# Reading a nanobody interface, side chain by side chain

Let's begin with a phenylalanine. It sits among other aromatic residues on a helical stretch of our target, a cytoplasmic protein from Tremellales, and our starting nanobody touches it with side chains from both CDR1 and CDR2.

Here is the target: MPPQSALIIGASRGLGLALVKHYASTIPPSNVYATVRGHVSSDTFPKGVNVIQDIDLSKEDCGKKIVNGLQGAAVQIVVYVAGVLKPESLEKLDWEGQVLMYKVCSIAPVFVIKELLFASSLSPDAKIALLTSEGGSIALRTEAEGGGMFGHHGSKAAGNMVGHLLSYDLKQRGIPIAMIHPGFLKTEMTKNAGFEPFYDQFGAITPDEAAKPFADFVNQLEPSQSGKHWAPLGGKGIGNAEEVLGKEAANKSGPLEIPW

And here is the starting nanobody: QVQLVESGGGLVQAGGSLRLSCAASGINFNHYIMGWYRQAPGKERELVAGIFTGGSKTYYADSVKGRFTISRDNAKNTVYLQMNSLKPEDTAVYYCAAFNRYIPDEPYWGQGTQVTVSS

Predicted structure:
Amino acid sequence: MPPQSALIIGASRGLGLALVKHYASTIPPSNVYATVRGHVSSDTFPKGVNVIQDIDLSKEDCGKKIVNGLQGAAVQIVVYVAGVLKPESLEKLDWEGQVLMYKVCSIAPVFVIKELLFASSLSPDAKIALLTSEGGSIALRTEAEGGGMFGHHGSKAAGNMVGHLLSYDLKQRGIPIAMIHPGFLKTEMTKNAGFEPFYDQFGAITPDEAAKPFADFVNQLEPSQSGKHWAPLGGKGIGNAEEVLGKEAANKSGPLEIPW
Amino acid sequence: QVQLVESGGGLVQAGGSLRLSCAASGINFNHYIMGWYRQAPGKERELVAGIFTGGSKTYYADSVKGRFTISRDNAKNTVYLQMNSLKPEDTAVYYCAAFNRYIPDEPYWGQGTQVTVSS
């Protein structure tokens, strides 16, 4: 049975925007809600989508503002897709950048879910997805990769932990929550540089192409899958999956549970 | 400052071989997918070969498949292009490029090295 409503948190561009377009094509747009940090032009989203503006996920009150923007609606699908990405090395650290990454990727999700739950903004059959990253899996990090990426990988690992803990708090309410790596995504920069033949050979997909398998996984999320880290497209899009997990696990069809 | 410095170009007779190198500094090389491009006079720049961060996944353009081999040495922050059975149509300026695996930023480019294959 298809979902009847969806809330996409962090929807201005990329996968978040693609997910809004996908859900608006499968349910009435008036039942689709999208949050953005500032303002977007009126033609960014499909007509009829509810846009909740001025949602700064680095602020403690973000959850209350999202609930206010829902105007009493309850939603079935919740996808938290916001994130911050910056390169780092031991030689070039960014204190404020790291703080921001932790706020957006691991702190805010807990506060947002708390407000949605206690304001009765989740329907009885709700399902929750947190976008994290295979970068947040400690088991998948190797010496060959070297260090760096402290804020990104660290905040995504923290997101995995808080999502795991939230699964326990949500269990008695029958609400599953999954942490999701969306796959190997192409960008306009790889297209503009003429690098897409490389990416295509290794199964890269656009955000628009990733939206359907991501949404299908979330829409069908079962209690047994709650509290775990998932790659809906399997080992494709995880560059070192064969090296760490072995060829059989890395090439198995269907969703892959990513180790911690 | 990020720098990609190509070397190993030169003049060679058809059927000969050259090995290009690209030394990287100012990046965490292990996080970058590396590509070799070439640009012949009057033509657009084209991707010749690519290699993933761990080195096990490679790409080759049809025009060079079987003749060129890309490899990388992450300990030396260097990517290589072994070019065998060279043809006059391989004459071009060869560039390396670096693409961050995790972050969709603009790629870094080298300044290029000239390869000339005489008939």

That phenylalanine is Phe198, counting sequentially along each chain, with no antibody numbering scheme. Elsewhere on the target, Glu134, Glu145, Met149 and His153 meet the binder's CDR3. All structures and binding effects you will see are computed, not measured, and may be mistaken.

## Ile33His, Tyr59Met and Phe99Gln

With Ile33His, Tyr59Met and Phe99Gln, one in each CDR, predicted binding is weaker. The original side chains all lie against the target's aromatic patch: Phe195, Phe198 and Tyr199. The new design has no reliable pose. Polar groups may suit this greasy surface poorly, but we cannot blame any one replacement.

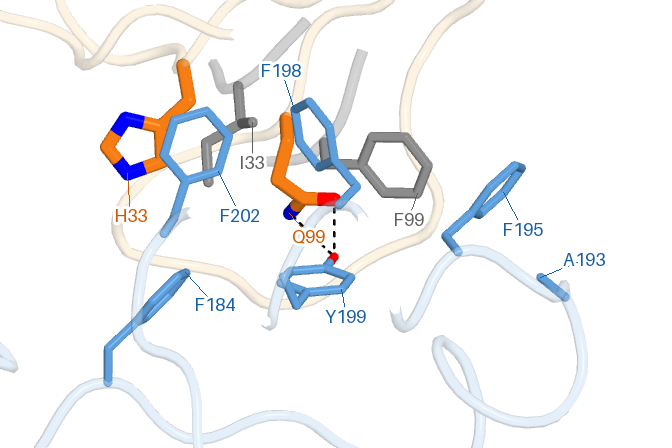
Ile33His and Phe99Gln near Phe195, Phe198 and Tyr199, with old side chains gray, new ones orange and target residues blue. Only one of the repeated predictions is pictured each time, with dashes for its possible hydrogen bonds; the text counts only contacts that most of the models share.

## Asn28Ser and Arg101Pro

Asn28Ser in CDR1 and Arg101Pro in CDR3 leave predicted affinity about the same. Serine keeps the hydrogen bond to the target's Gly147 backbone. Proline gives up salt bridges to Glu134 and Glu145, but touches Phe184 and removes a positive charge near Arg141, so gains and losses may cancel.

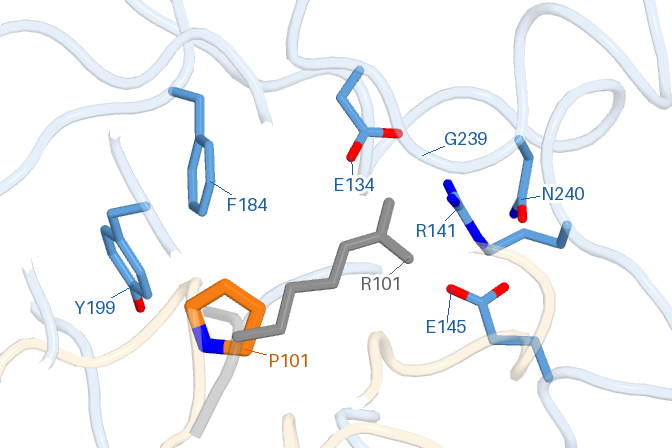
Arg101Pro with target Glu134, Arg141, Glu145 and Phe184.

## His31Asn and Pro107Tyr

Together, His31Asn in CDR1 and Pro107Tyr in CDR3 are expected to enhance affinity. Asparagine keeps the backbone hydrogen bond to target Gly147, though not to Glu145. Where proline only grazed Ala193, tyrosine rests against it and Met189. That added surface may help, although neither replacement is tested alone. Both enter the running best.

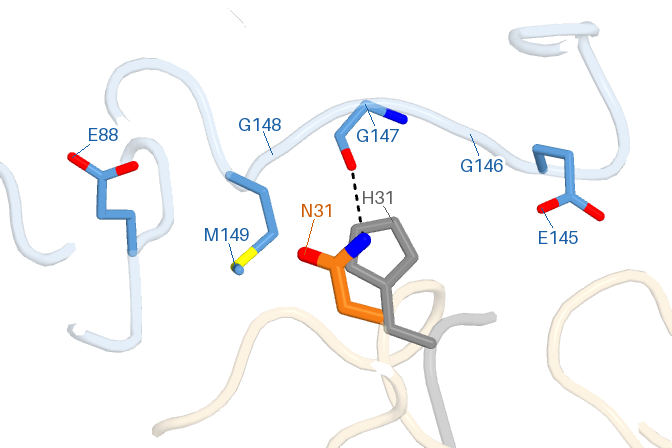
His31Asn beside target Glu145, Gly147 and Met149.

## Tyr102Phe and Tyr107Trp

Next come Tyr102Phe and Tyr107Trp in CDR3, and predicted binding hardly moves. Phenylalanine loses the hydrogen bonds to target Glu134 and Arg141 but stays against Gly135, Met149 and His153. Tryptophan keeps Met189 and Ala193. I read this as the ring at 102 mattering more than its hydroxyl.

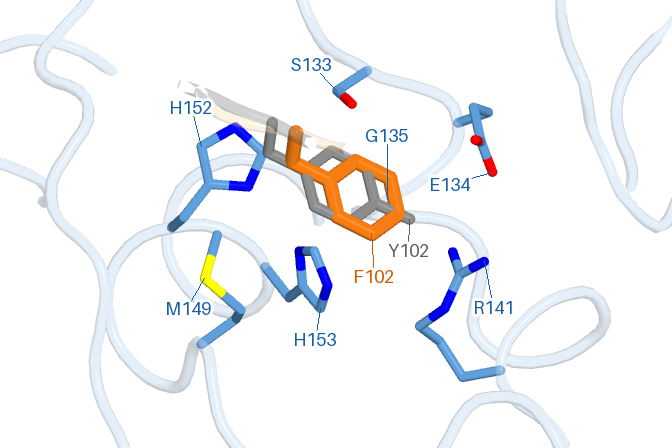
Tyr102Phe among target Glu134, Arg141, Met149 and His153.

## Ile51Leu

Ile51Leu in CDR2 is predicted to make little difference to binding. Both isomers only brush the target's Phe198, so there is probably little to gain or lose.

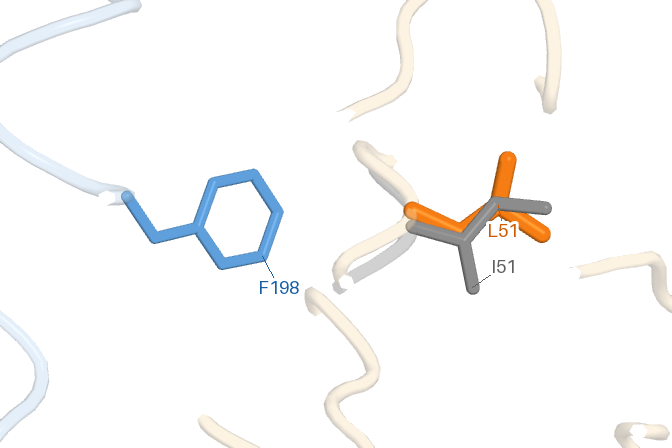
Ile51Leu near target Phe198.

## Ser56Ile

With Ser56Ile, also in CDR2, expected affinity holds steady. A hydrogen bond to the target's Glu243 becomes a packing contact with the same residue, apparently an even trade.

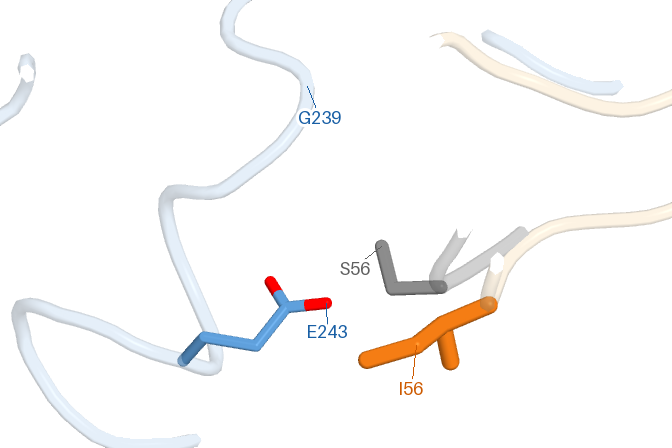
Ser56Ile with target Gly239 and Glu243.

## Tyr32Ile and Tyr102Thr

Tyr32Ile in CDR1 and Tyr102Thr in CDR3 are predicted to impair binding severely, and the pose becomes uncertain. Tyr32 hardly meets the target's Pro87, whereas Tyr102 nestles among Glu134, Gly135, Met149, His152 and His153. Threonine is probably too small to fill that space, though losing Tyr32 could also contribute.

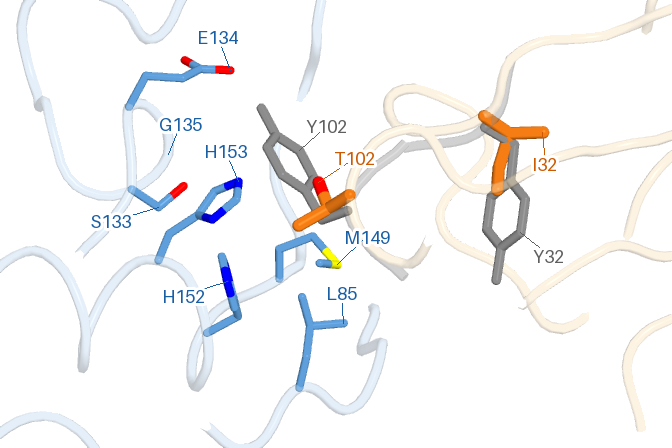
Tyr102Thr and Tyr32Ile, with target Leu85, Glu134, Met149 and His153.

## Asp105Lys

Asp105Lys, a charge reversal in CDR3, is expected to reduce affinity. Aspartate hydrogen-bonds to the target's Thr187 and lies against it and Met189; lysine retains only Met189. The threonine seems to want a short hydrogen-bond acceptor.

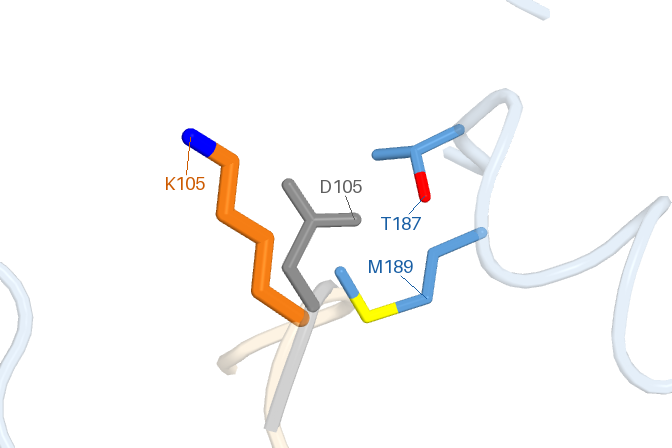
Asp105Lys beside target Thr187 and Met189.

## Tyr102Arg

The design with Tyr102Arg is predicted to bind far more weakly. Tyrosine's ring sat against target Met149 and His153; for arginine we have no trustworthy pose. Despite the nearby glutamates, a flexible cation seems a poor substitute for a ring, perhaps partly because the target's Arg141 is close.

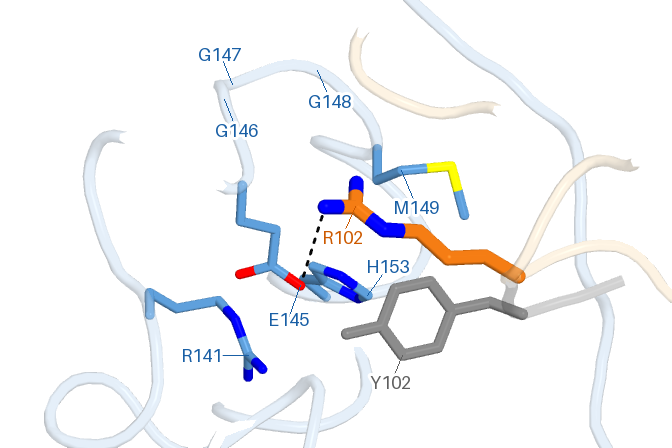
Tyr102Arg with target Arg141, Glu145, Met149 and His153.

## Ile51Met, Phe52Met and Lys57Gly

Ile51Met, Phe52Met and Lys57Gly rework CDR2, with essentially no change in predicted binding. Position 51 remains marginal. Position 52 swaps target Phe184 and Gly239 for Phe198 and Phe202, perhaps compensating as glycine nearly lets go of Phe202.

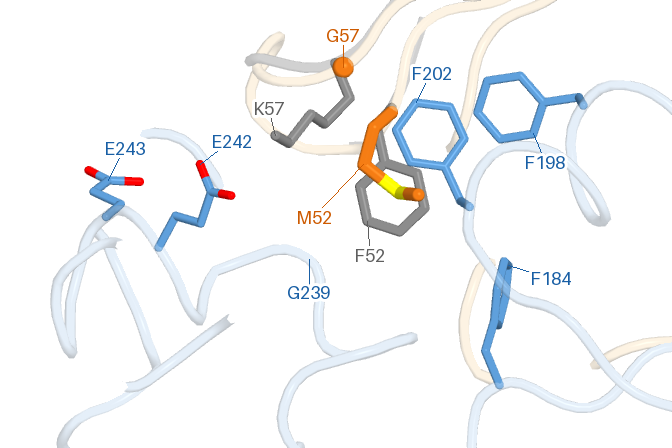
Phe52Met and Lys57Gly near target Phe184, Phe198, Phe202 and Gly239.

## Ser56Arg and Phe99Tyr

After Ser56Arg and Phe99Tyr, predicted affinity is much as before. Arginine turns the hydrogen bond with target Glu243 into a salt bridge, while tyrosine keeps phenylalanine's contacts with Ala193 and Phe195. Notice that a new salt bridge need not bring a net gain.

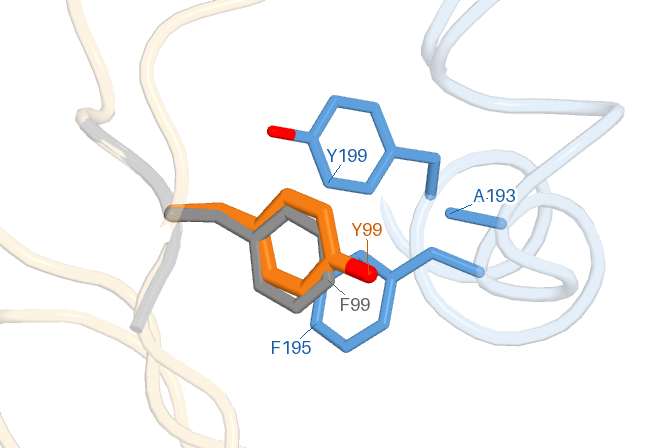
Phe99Tyr with target Ala193, Phe195 and Tyr199.

## Tyr102Trp

Tyr102Trp is predicted to boost binding. The hydrogen bonds to target Glu134 and Arg141 go, but the indole lies against both residues, along with Gly135, Met149 and His153. Recall that phenylalanine was tolerated here: broad aromatic surface appears to be what counts. Trp102 joins the running best.

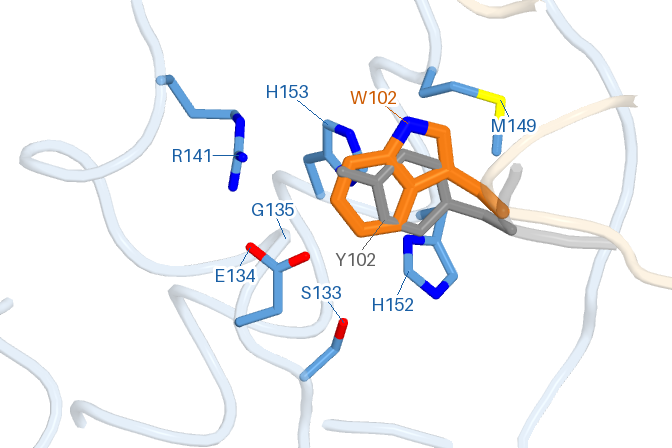
Tyr102Trp among target Glu134, Gly135, Arg141, Met149 and His153.

## Asn31Phe

Back in CDR1, Asn31Phe is predicted to diminish binding. The ring touches target Glu88, Gly148 and Met149, but the hydrogen bond to the Gly147 backbone disappears, as does the one from the binder's Asn28. This glycine-rich loop seems to prefer a polar partner at 31.

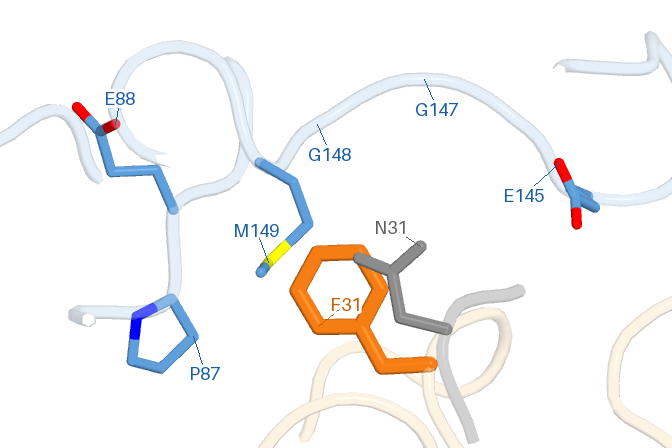
Asn31Phe beside target Glu88, Gly147, Gly148 and Met149.

## Phe99Leu

With Phe99Leu in CDR3, predicted binding is stronger. Phenylalanine contacted the target's Phe195; leucine reaches Phe198 and Tyr199. The binder's Tyr37 and Ala97 now meet Phe198 too, and its Asp105 backbone hydrogen-bonds to Tyr199. A smaller hydrophobic side chain may let the aromatic patch settle closer. We carry Leu99 forward.

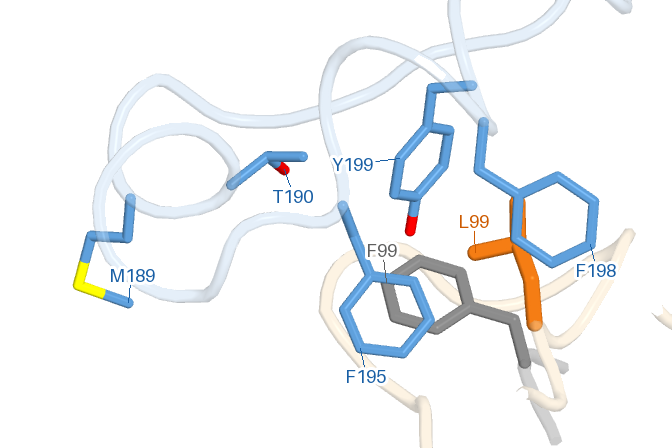
Phe99Leu with target Phe195, Phe198 and Tyr199.

## Gly35Met and Phe52Leu

Gly35Met in CDR1 and Phe52Leu in CDR2 are expected to reduce affinity sharply. Leucine keeps the contacts with target Phe202 and Gly239. Methionine meets Phe195 and Phe198 where glycine left room, and the binder's Tyr37 shifts from Phe198 to Phe195. I suspect crowding at 35, but this trial cannot separate the two.

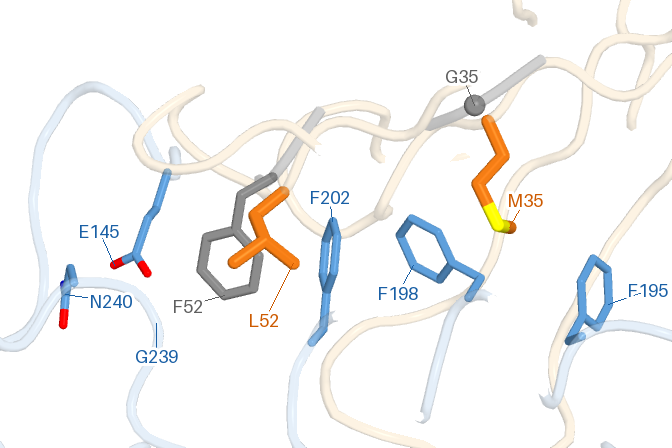
Phe52Leu and Gly35Met near target Phe195, Phe198, Phe202 and Gly239.

## Asn28Phe, Phe52Ser and Arg101Lys

Combine Asn28Phe, Phe52Ser and Arg101Lys, and the design is predicted to bind more tightly. Phe28 trades a hydrogen bond for packing across target Gly147 and Gly148, while Ser52 largely withdraws from Phe202 and Gly239. Lys101 keeps the Glu134 salt bridge, loses that to Glu145, touches Phe184 and hydrogen-bonds to the Gly237 backbone. It also avoids arginine's close approach to Arg141, which may ease repulsion. We cannot divide the credit, and all three pass into the running best.

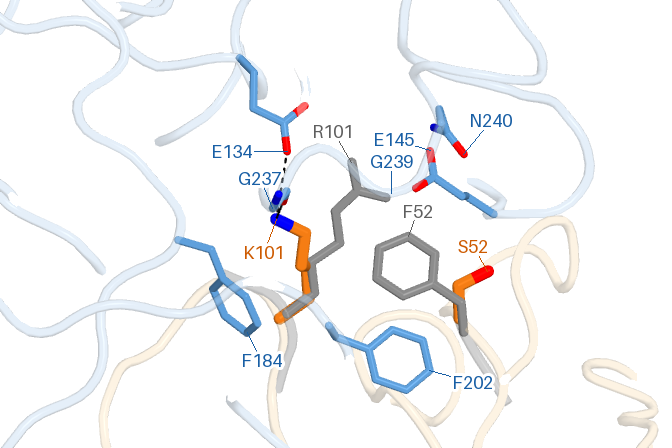
Arg101Lys and Phe52Ser with target Glu134, Phe184, Phe202 and Gly237.

## Asn100Leu and Ile103Met

With Asn100Leu and Ile103Met in CDR3, predicted binding is much weaker. Position 100 goes from skimming target Phe184 to touching Pro87, and position 103 keeps Pro87 but loses Leu85. The whole pose shifts, suggesting that one or both original residues help seat the loop.

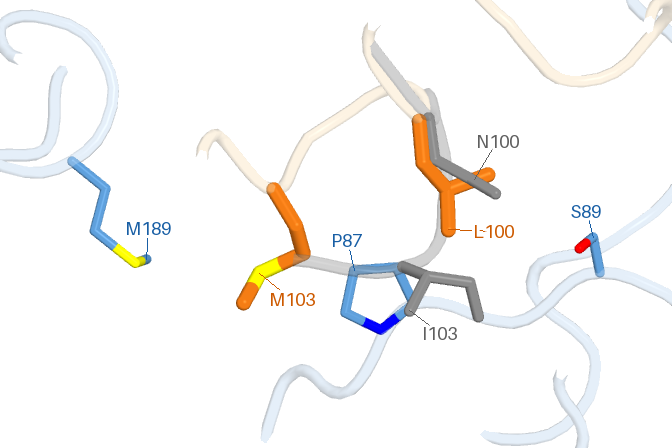
Ile103Met and Asn100Leu near target Pro87, Ser89 and Met189, with the old binder laid onto the new pose.

## What this target wants

The best design overall carries Asn28Phe, His31Asn, Phe52Ser, Phe99Leu, Arg101Lys, Tyr102Trp and Pro107Tyr. It is predicted to bind far more tightly than the start, with a confidently modelled interface.

Its sequence is: QVQLVESGGGLVQAGGSLRLSCAASGIFFNNYIMGWYRQAPGKERELVAGISTGGSKTYYADSVKGRFTISRDNAKNTVYLQMNSLKPEDTAVYYCAALNKWIPDEYYWGQGTQVTVSS

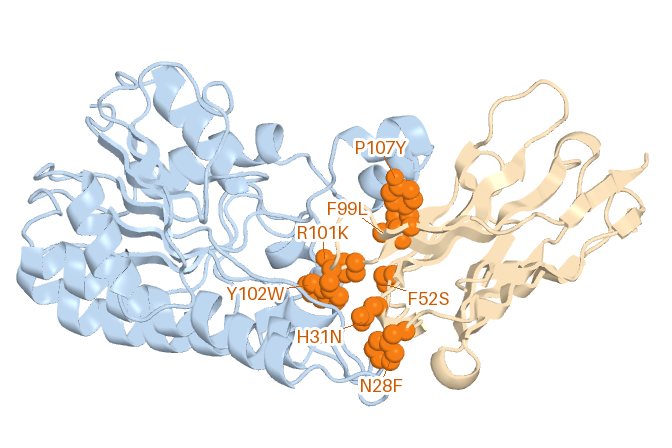
The whole final complex, with the target pale blue, the binder pale orange and side chains that differ from the start as orange spheres.

So what do the predictions favor? First, a large aromatic at binder position 102, preferably tryptophan, against the target's Met149 and His153. Second, hydrophobic cover for the patch from Phe195 to Phe202, supplied by the binder's Leu99, Ile33, Tyr37, Tyr59 and Tyr107. Third, a small polar residue at 31 and aspartate at 105, facing the target's Thr187. Phe28, Ser52 and Lys101 are favored as a group, while positions 51 and 56 look forgiving.

The predictions argue against arginine at 102, phenylalanine at 31 and lysine at 105. Less certainly, since these changes came in combinations, they discourage a small residue at 102, bulk at 35, polar replacements at 33 and 99, and disturbing Asn100 and Ile103.